The binder covers a patch of the target built mainly from helices, with a short strand and a few loop residues along one edge. The middle of the patch is greasy, and charged side chains, both acidic and basic, ring it. The target is a PIN domain-containing protein from Candidatus Ratteibacteria, a bacterial lineage; PIN domains are best known as RNA-cutting enzymes.

Target sequence: MKKLKVYLETSFWNYLFADDYPEEKSATENIFTNVRNGGIEGYISEIVIRELTEAPAPKREKMLEKISESKVSVLEISPDVEYLSEEYLLNRAIPEGKRGDALHVAIATVYELDALLTWNQRHLANLRRRELVHGINLKSGYLKPIEIITPEEVIIDETE

On the target, Ile49, Leu64, Ile67 and Val74 supply most of the greasy surface. Glu46, Glu61, Glu65 and Glu76 bring negative charge, while Arg50, Arg60 and Lys71 bring positive charge.

The binder is a 74-residue minibinder that lays two helices across this patch. In the starting model, helix 1 places Leu29, Phe32, Val33 and Val36 on the greasy surface, and helix 2 adds Phe59, Trp62 and Met66.

Starting binder: MRRRRRREESEASREEWEELYAEASQLLLKFFVKAVKAIRASSASSSDEDVDEEFERAFEIWRAMMRALRRAAQ

Backbone model:
Amino acid sequence: MKKLKVYLETSFWNYLFADDYPEEKSATENIFTNVRNGGIEGYISEIVIRELTEAPAPKREKMLEKISESKVSVLEISPDVEYLSEEYLLNRAIPEGKRGDALHVAIATVYELDALLTWNQRHLANLRRRELVHGINLKSGYLKPIEIITPEEVIIDETE
Amino acid sequence: MRRRRRREESEASREEWEELYAEASQLLLKFFVKAVKAIRASSASSSDEDVDEEFERAFEIWRAMMRALRRAAQ
Repeated sequence: MKKLKVYLETSFWNYLFADDYPEEKSATENIFTNVRNGGIEGYISEIVIRELTEAPAPKREKMLEKISESKVSVLEISPDVEYLSEEYLLNRAIPEGKRGDALHVAIATVYELDALLTWNQRHLANLRRRELVHGINLKSGYLKPIEIITPEEVIIDETE
Repeated sequence: MRRRRRREESEASREEWEELYAEASQLLLKFFVKAVKAIRASSASSSDEDVDEEFERAFEIWRAMMRALRRAAQ
């Protein structure tokens, strides 16, 4: 069976430390463990690293340590990623003030990942935004659907 | 038969290179994390602006190293 390829944007790493939201934290930890153990192929980008570095200490260091433990692959921002992200902003599929979110979605799309995992329901996991993103993706030649979902929505096939 | 065997050897070699580049990328990420921790530890008495500049420099160095690694893989 082909492993899931998932993009782990910044809010994923924040929720590993979300003591006020224990169910969400637990769901996030389950995905993290599966990525570290090689059951899921996890991906980030330089934008995730930049956004985490802007967080206040000591959470910044804790989140970066988790990334270094997780065996994630780091994806480059290519010209295709830059172009697609600008299409999201110009067509208002993603708000103009959220260039980071546009880049996250564009990276996951251009590299043909299976899902983008996020807790950001206002801008990324919103049904209307997902429909607009899918439309732009199709017009731009990206035919593989990208799932923009929360870590709780991931189903992991366990054979034991 | 010979074509199938050659193709299988080429795919195995490509998989080995992809694993090597993945491991190198992991090492670079670990070095970046250590740099961030070192900057914080050495800058305990420095201004927040000086610390932020060192983080930005460390990030840009890491980014440049990642780009160089990718170019070497091509």

Every structure here, and every verdict of better or worse, comes from a computer prediction and not from a laboratory measurement. Each round makes one mutation in the template, the best design so far, and a mutation is kept only if the prediction improves.

### Round 1: Arg63 to His

Of the two, the template and the Arg63 to His variant, the better predicted binder of the target is the template. Arg63, on helix 2, packs against the target's Glu46 and forms a salt bridge with it. His63 still touches Glu46 but has only a hydrogen bond to offer. A stiff ring may simply suit this spot less well than a long, flexible chain. The template keeps Arg63.

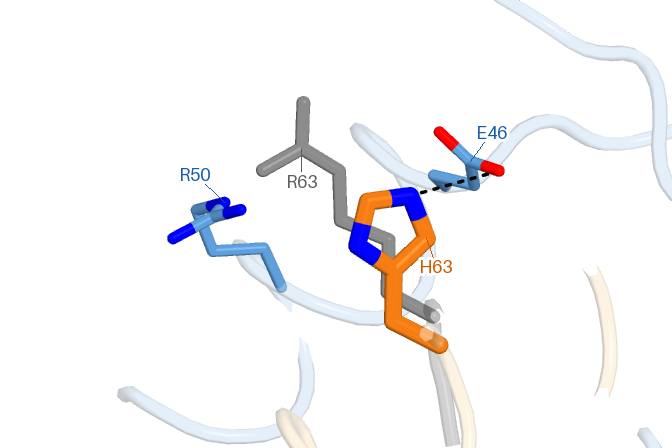
Arg63 to His beside the target's Glu46 and Arg50, with the old side chain in gray, the new one in orange and the target's residues in blue. The close-ups each come from a single predicted structure, whose polar contacts are dashed; the text counts only contacts that most of the models share.

### Round 2: Arg70 to His

Taken on its own, Arg70 to His is predicted to be binding-neutral. Arg70 sits farther along helix 2, where it packs on the target's Glu76 and pairs with its charge. His70 keeps the packing and loses the salt bridge. The inference is that this charge pair adds little to predicted binding. Arg70 stays.

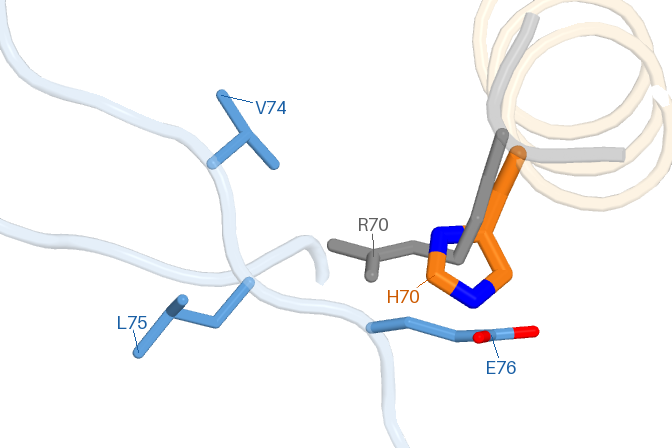
Arg70 to His near the target's Val74, Leu75 and Glu76.

### Round 3: Lys37 to Tyr

The Lys37 to Tyr change seems to hurt, according to the prediction. Lys37, on helix 1, forms a salt bridge with the target's Glu65. Tyr37 lies against both Glu61 and Glu65, so it touches more of the target but has no positive charge to answer two acids. That missing charge is the likely reason. Lys37 stays in the template.

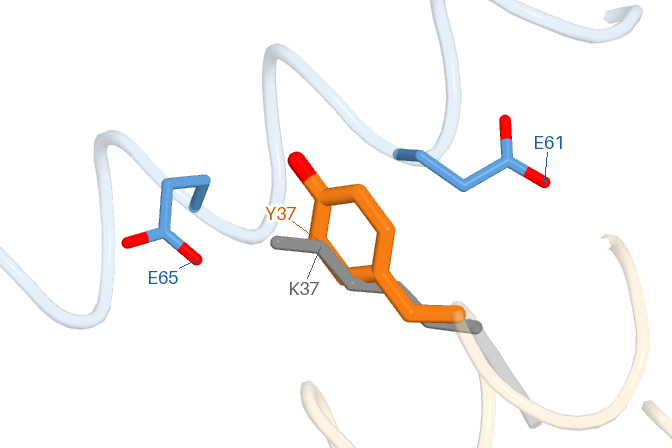
Lys37 to Tyr beside the target's Glu61 and Glu65.

### Round 4: Arg40 to Asp

Of the two, the template and the Arg40 to Asp variant, the better predicted binder is the variant. Arg40, near the end of helix 1, packs on the target's Ala57 and Glu61 and forms a salt bridge with Glu61. Asp40 pairs with the target's Arg60 instead, although it now sits close to the like-charged Glu61. One salt bridge replaces another, so the gain may owe more to the shorter side chain fitting better here. Asp40 joins the template.

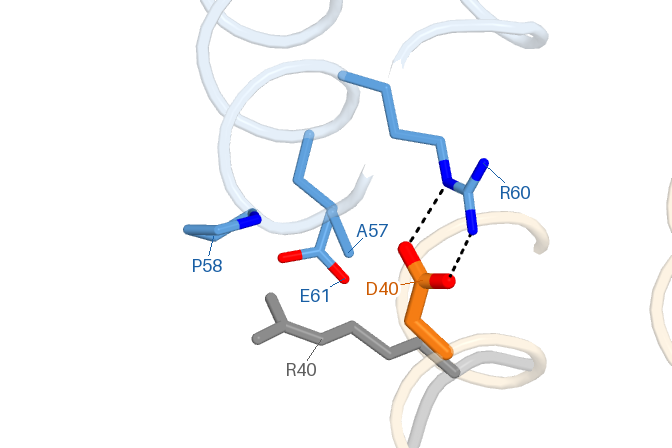
Arg40 to Asp near the target's Ala57, Pro58, Arg60 and Glu61.

### Round 5: Asp40 to Ile

Taken on its own, Asp40 to Ile is predicted to disfavor binding, and by a large margin. Ile40 still packs on the target's Glu61 but gives up the salt bridge with Arg60. Nearby, the binder's Phe32 loses its contact with Leu64, and Lys37 loses its contact with Glu61. A bulky, greasy side chain is probably a poor match for such charged surroundings. Asp40 stays.

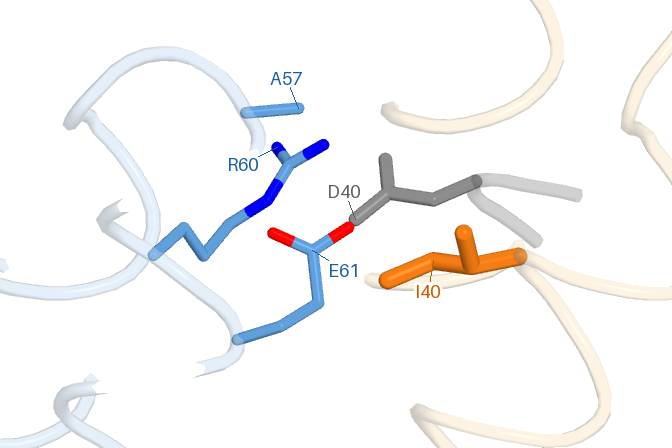
Asp40 to Ile among the target's Ala57, Arg60 and Glu61.

### Round 6: Ala22 to Phe

The Ala22 to Phe change seems to help, the prediction suggests. Ala22 lies toward the start of helix 1 and has no steady contact with the target. Phe22 reaches Lys71 and packs against it. The likely benefit is extra buried surface, since a large aromatic ring can rest on the greasy part of a lysine chain. Phe22 joins Asp40 in the template.

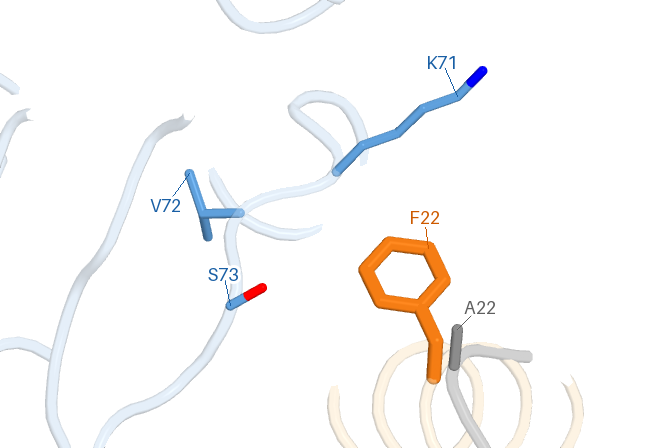
Ala22 to Phe beside the target's Lys71, Val72 and Ser73.

### Round 7: Ser25 to Gln

Of the two, the template and the Ser25 to Gln variant, neither is predicted to be the better binder. Ser25, on helix 1, makes no steady contact with the target. The longer Gln25 side chain forms a hydrogen bond to the backbone of Val74. Such a bond at the edge may gain little, because water can offer the same partner. Ser25 stays.

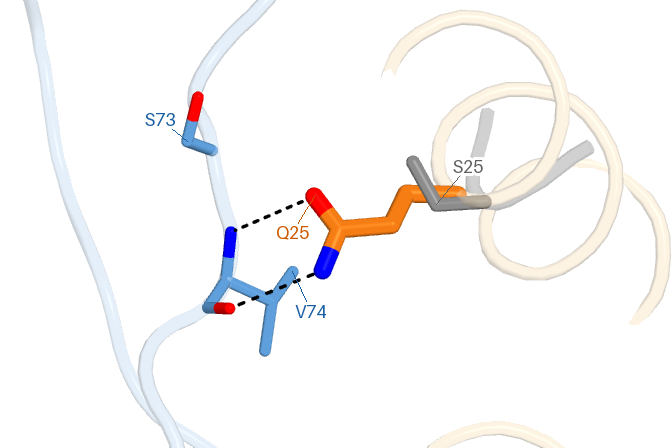
Ser25 to Gln near the target's Ser73 and Val74.

### Round 8: Asp40 to Ala

Taken on its own, Asp40 to Ala is predicted to be binding-neutral. Ala40 still packs on the target's Glu61 but has no charge to pair with Arg60. Elsewhere, the binder's Lys30 gains a hydrogen bond to the backbone of Ser68, and Arg70 packs on Glu76. It appears that a small side chain is enough here and that the salt bridge is not essential. Asp40 stays.

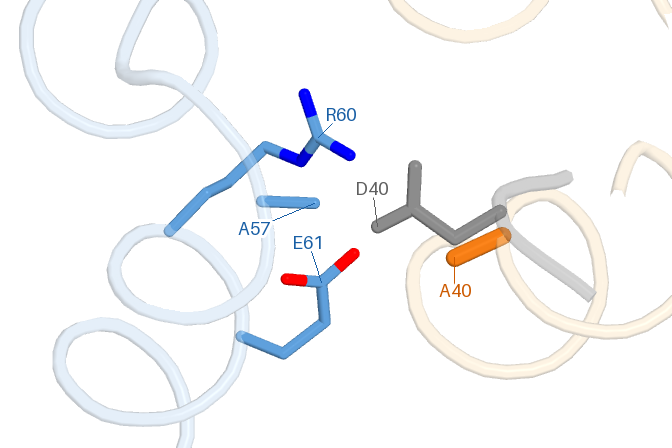
Asp40 to Ala near the target's Ala57, Arg60 and Glu61.

### Round 9: Asp40 to Met

The Asp40 to Met change seems to hurt, by the model's estimate. Met40 packs on the target's Ala57 and Glu61 and loses the salt bridge with Arg60. Phe32 picks up Thr53, but Val36 loses Arg60 and Lys37 loses Glu61. As with Ile40, a large greasy side chain seems out of place in this charged corner. Asp40 stays.

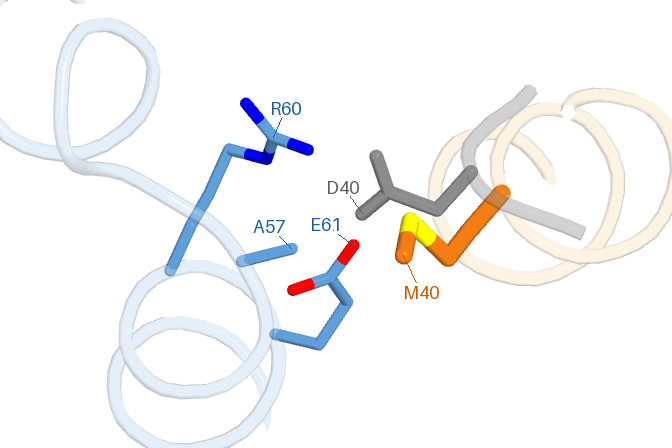
Asp40 to Met beside the target's Ala57, Arg60 and Glu61.

### Round 10: Leu29 to Tyr

Of the two, the template and the Leu29 to Tyr variant, neither is expected to bind better. Leu29, in the middle of helix 1, packs on the target's Ile67. Tyr29 spreads over Ile49, Leu64, Ile67 and Ser68 and adds a hydrogen bond to the backbone of Leu64. Meanwhile, on helix 2, Met66 lets go of Val74 and Arg67 gives up its salt bridge with Glu46. The local gains may be offset by those losses. Leu29 stays.

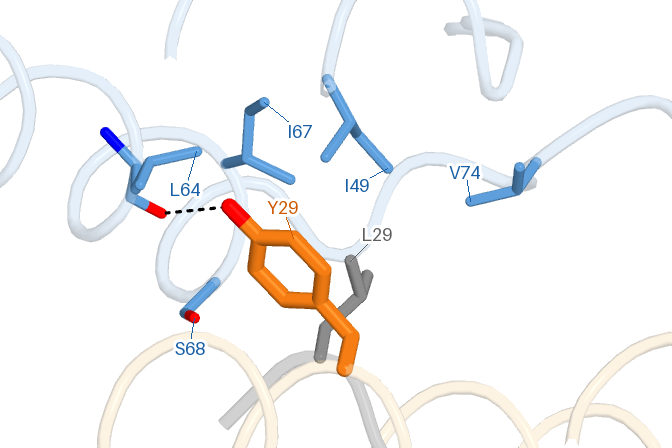
Leu29 to Tyr among the target's Ile49, Leu64, Ile67, Ser68 and Val74.

### Round 11: Phe55 to Asp

Taken on its own, Phe55 to Asp is predicted to be binding-neutral. Phe55, near the start of helix 2, packs on the target's Thr53 and Arg60. Asp55 swaps that packing for a salt bridge with Arg60, and the binder's Asp52 forms another. Phe59, however, loses its contact with Glu46. Charge pairing may roughly compensate for the lost aromatic surface. Phe55 stays.

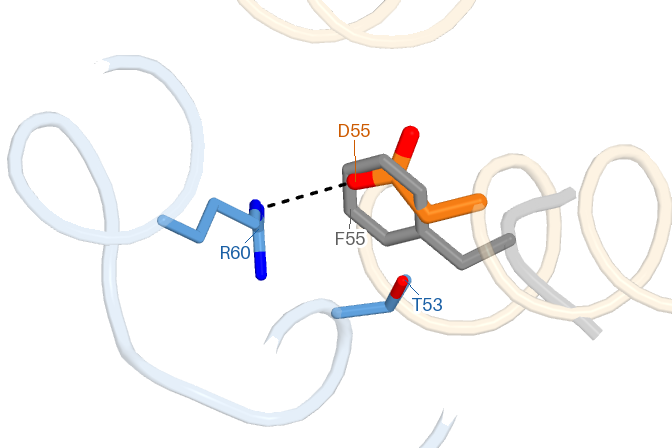
Phe55 to Asp beside the target's Thr53 and Arg60.

### Round 12: Glu56 to Lys

The Glu56 to Lys change seems to do nothing to predicted binding. Glu56, on helix 2, forms a salt bridge with the target's Arg50. Lys56 carries the opposite charge and makes no steady contact with the target. The inference is that this salt bridge matters little and that the new lysine can point away from Arg50. Glu56 stays.

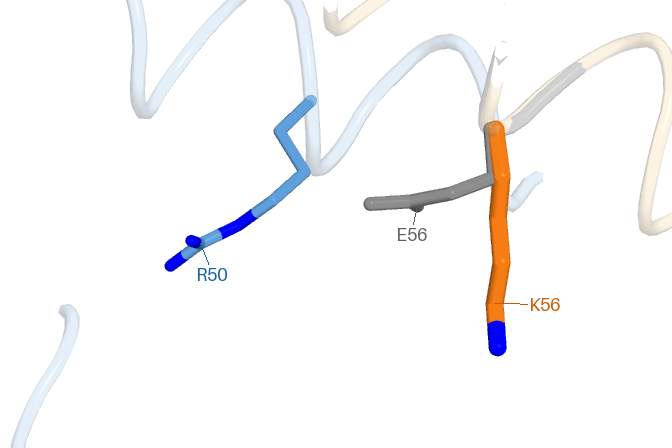
Glu56 to Lys near the target's Arg50.

### Round 13: Ala38 to Arg

Of the two, the template and the Ala38 to Arg variant, neither is predicted to be the better binder. Ala38 is on helix 1 but has no steady contact with the target, and neither does Arg38. Even a long, charged side chain does not reach the interface from here, which fits the flat result. Ala38 stays.

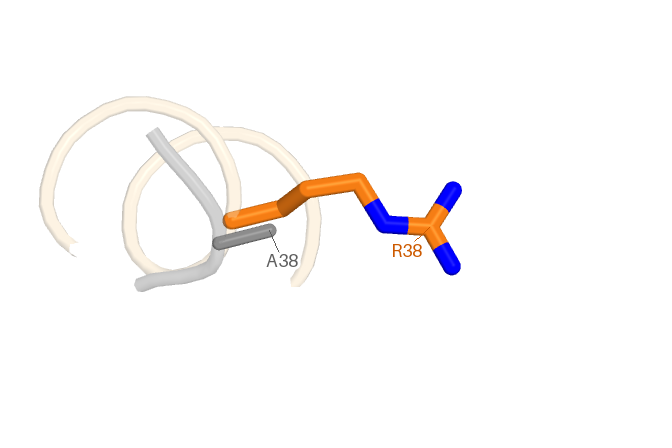
Ala38 to Arg, with no target residue close enough to be drawn.

### Round 14: Arg63 to Lys

Taken on its own, Arg63 to Lys is predicted to be binding-neutral. Lys63 keeps both the packing and the salt bridge with the target's Glu46, though it now sits near the like-charged Arg50. Met66 loses Val74 and Arg67 loses its own salt bridge with Glu46, while Arg70 gains Glu76. Swapping one long, positive side chain for another probably preserves most of what matters at this position. Arg63 stays.

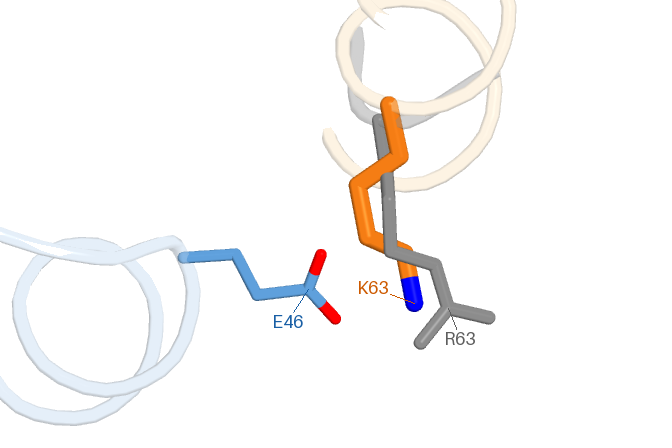
Arg63 to Lys beside the target's Glu46.

### Round 15: Arg63 to Gln

The Arg63 to Gln change seems to do nothing, as far as the prediction can tell. Gln63 has no charge and holds the target's Glu46 through a hydrogen bond alone. Arg67 also loses its salt bridge with Glu46, but Arg70 forms a new one with the same residue. That replacement may explain why the loss of charge at position 63 is tolerated. Arg63 stays.

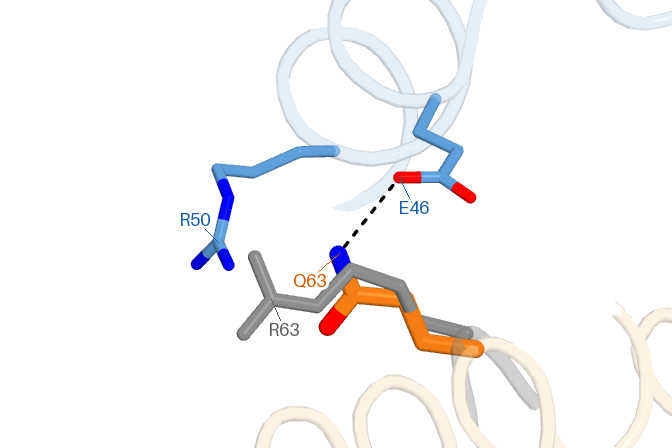
Arg63 to Gln near the target's Glu46 and Arg50.

### Round 16: Phe55 to Arg

Of the two, the template and the Phe55 to Arg variant, the better predicted binder is the variant. Arg55 still packs on the target's Thr53 and Arg60, despite sharing a positive charge with Arg60. On helix 1, Leu29 gains contact with Ser68 and Phe32 with Thr53. Those extra contacts may help, but nothing in the model clearly shows why arginine does better here. Arg55 joins Asp40 and Phe22 in the template.

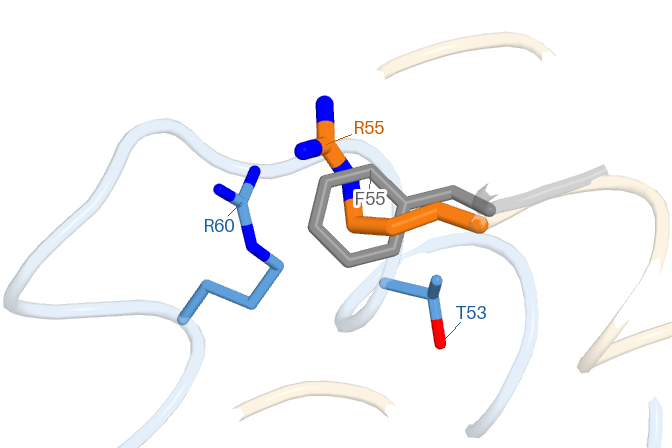
Phe55 to Arg beside the target's Thr53 and Arg60.

### Round 17: Arg67 to His

Taken on its own, Arg67 to His is predicted to be binding-neutral. Arg67, on helix 2, forms a salt bridge with the target's Glu46, and His67 replaces it with a hydrogen bond. Arg63 still pairs with Glu46, which may make a second charged partner dispensable. Arg67 stays.

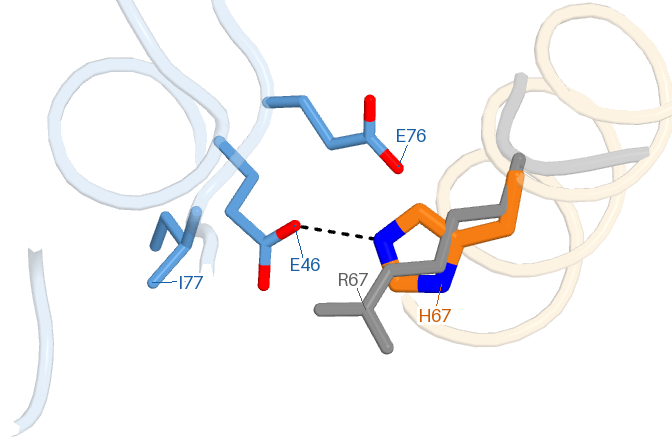
Arg67 to His near the target's Glu46, Glu76 and Ile77.

### Round 18: Trp62 to Lys

The Trp62 to Lys change seems to hurt, and the predicted loss is large. Trp62, in the middle of helix 2, packs on the target's Glu46, Ile49 and Val74. Lys62 manages only a glancing contact with Ile49, and neighboring Arg63 loses its salt bridge with Glu46. A slim, charged chain probably cannot replace a broad aromatic surface over greasy residues. Trp62 stays.

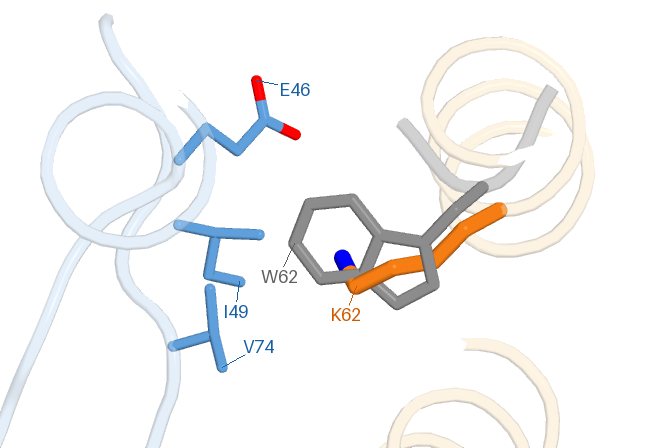
Trp62 to Lys among the target's Glu46, Ile49 and Val74.

### Round 19: Arg55 to Trp

Of the two, the template and the Arg55 to Trp variant, the better predicted binder is the template. Trp55 packs on the target's Thr53 and Arg60 and also reaches Leu64. In exchange, Phe32 loses Thr53 and Val36 loses Arg60. Those lost contacts on helix 1 may outweigh what the larger ring gains. Arg55 stays.

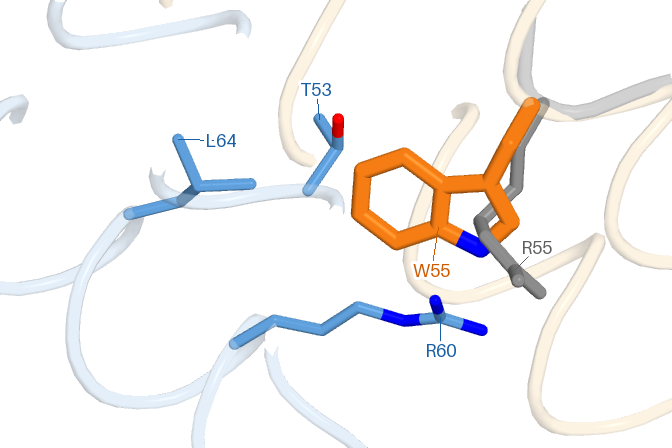
Arg55 to Trp beside the target's Thr53, Arg60 and Leu64.

### The design that remains

The overall best is the template from round 16, which carries Arg40 to Asp, Ala22 to Phe and Phe55 to Arg. It is predicted to bind far better than the starting design, and its modelled interface is confident.

Final binder: MRRRRRREESEASREEWEELYFEASQLLLKFFVKAVKAIDASSASSSDEDVDEERERAFEIWRAMMRALRRAAQ

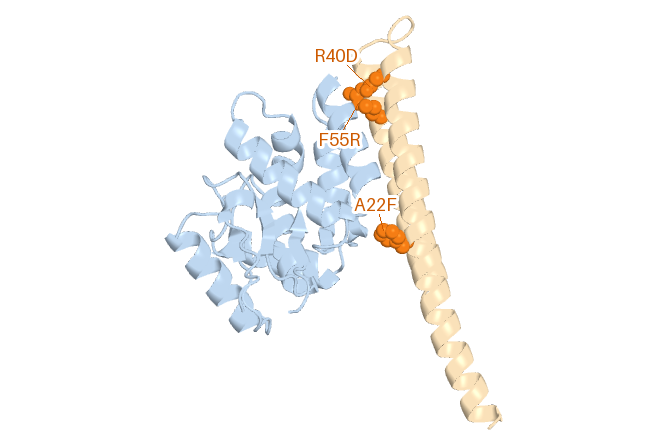
The whole final complex, with the target in pale blue, the binder in pale orange and the side chains that differ from the start as orange spheres.

### What this target wants from a binder

The predictions favor a greasy center with carefully chosen edges. Position 62 carries the most weight of any contact tested at the center: it wants a broad aromatic side chain over Ile49 and Val74, and lysine there is costly. Leu29 also faces the greasy surface, where tyrosine does equally well. Phe32, Val33, Val36, Phe59 and Met66 fill out this center in the model, but none was mutated, so their individual importance remains open.

Around the rim, the side chain has to suit each spot. Position 37 favors a positive charge facing Glu61 and Glu65, and tyrosine does not replace it. Position 40 favors something small: aspartate and alanine look equivalent, while arginine, methionine and especially isoleucine do worse. Position 22 rewards a phenylalanine that can cover Lys71. Position 55 favors arginine over phenylalanine or tryptophan, for reasons the contacts leave unclear. Position 63 tolerates arginine, lysine or glutamine near Glu46, but histidine looks weaker, at least in the starting design, where it was tried.

Two habits are worth avoiding. One is placing bulky, greasy side chains in the charged corner near Arg60 and Glu61. The other is assuming that every added hydrogen bond or salt bridge pays off: gaining one at position 25, or losing one at positions 56, 67 or 70, leaves predicted binding about where it was.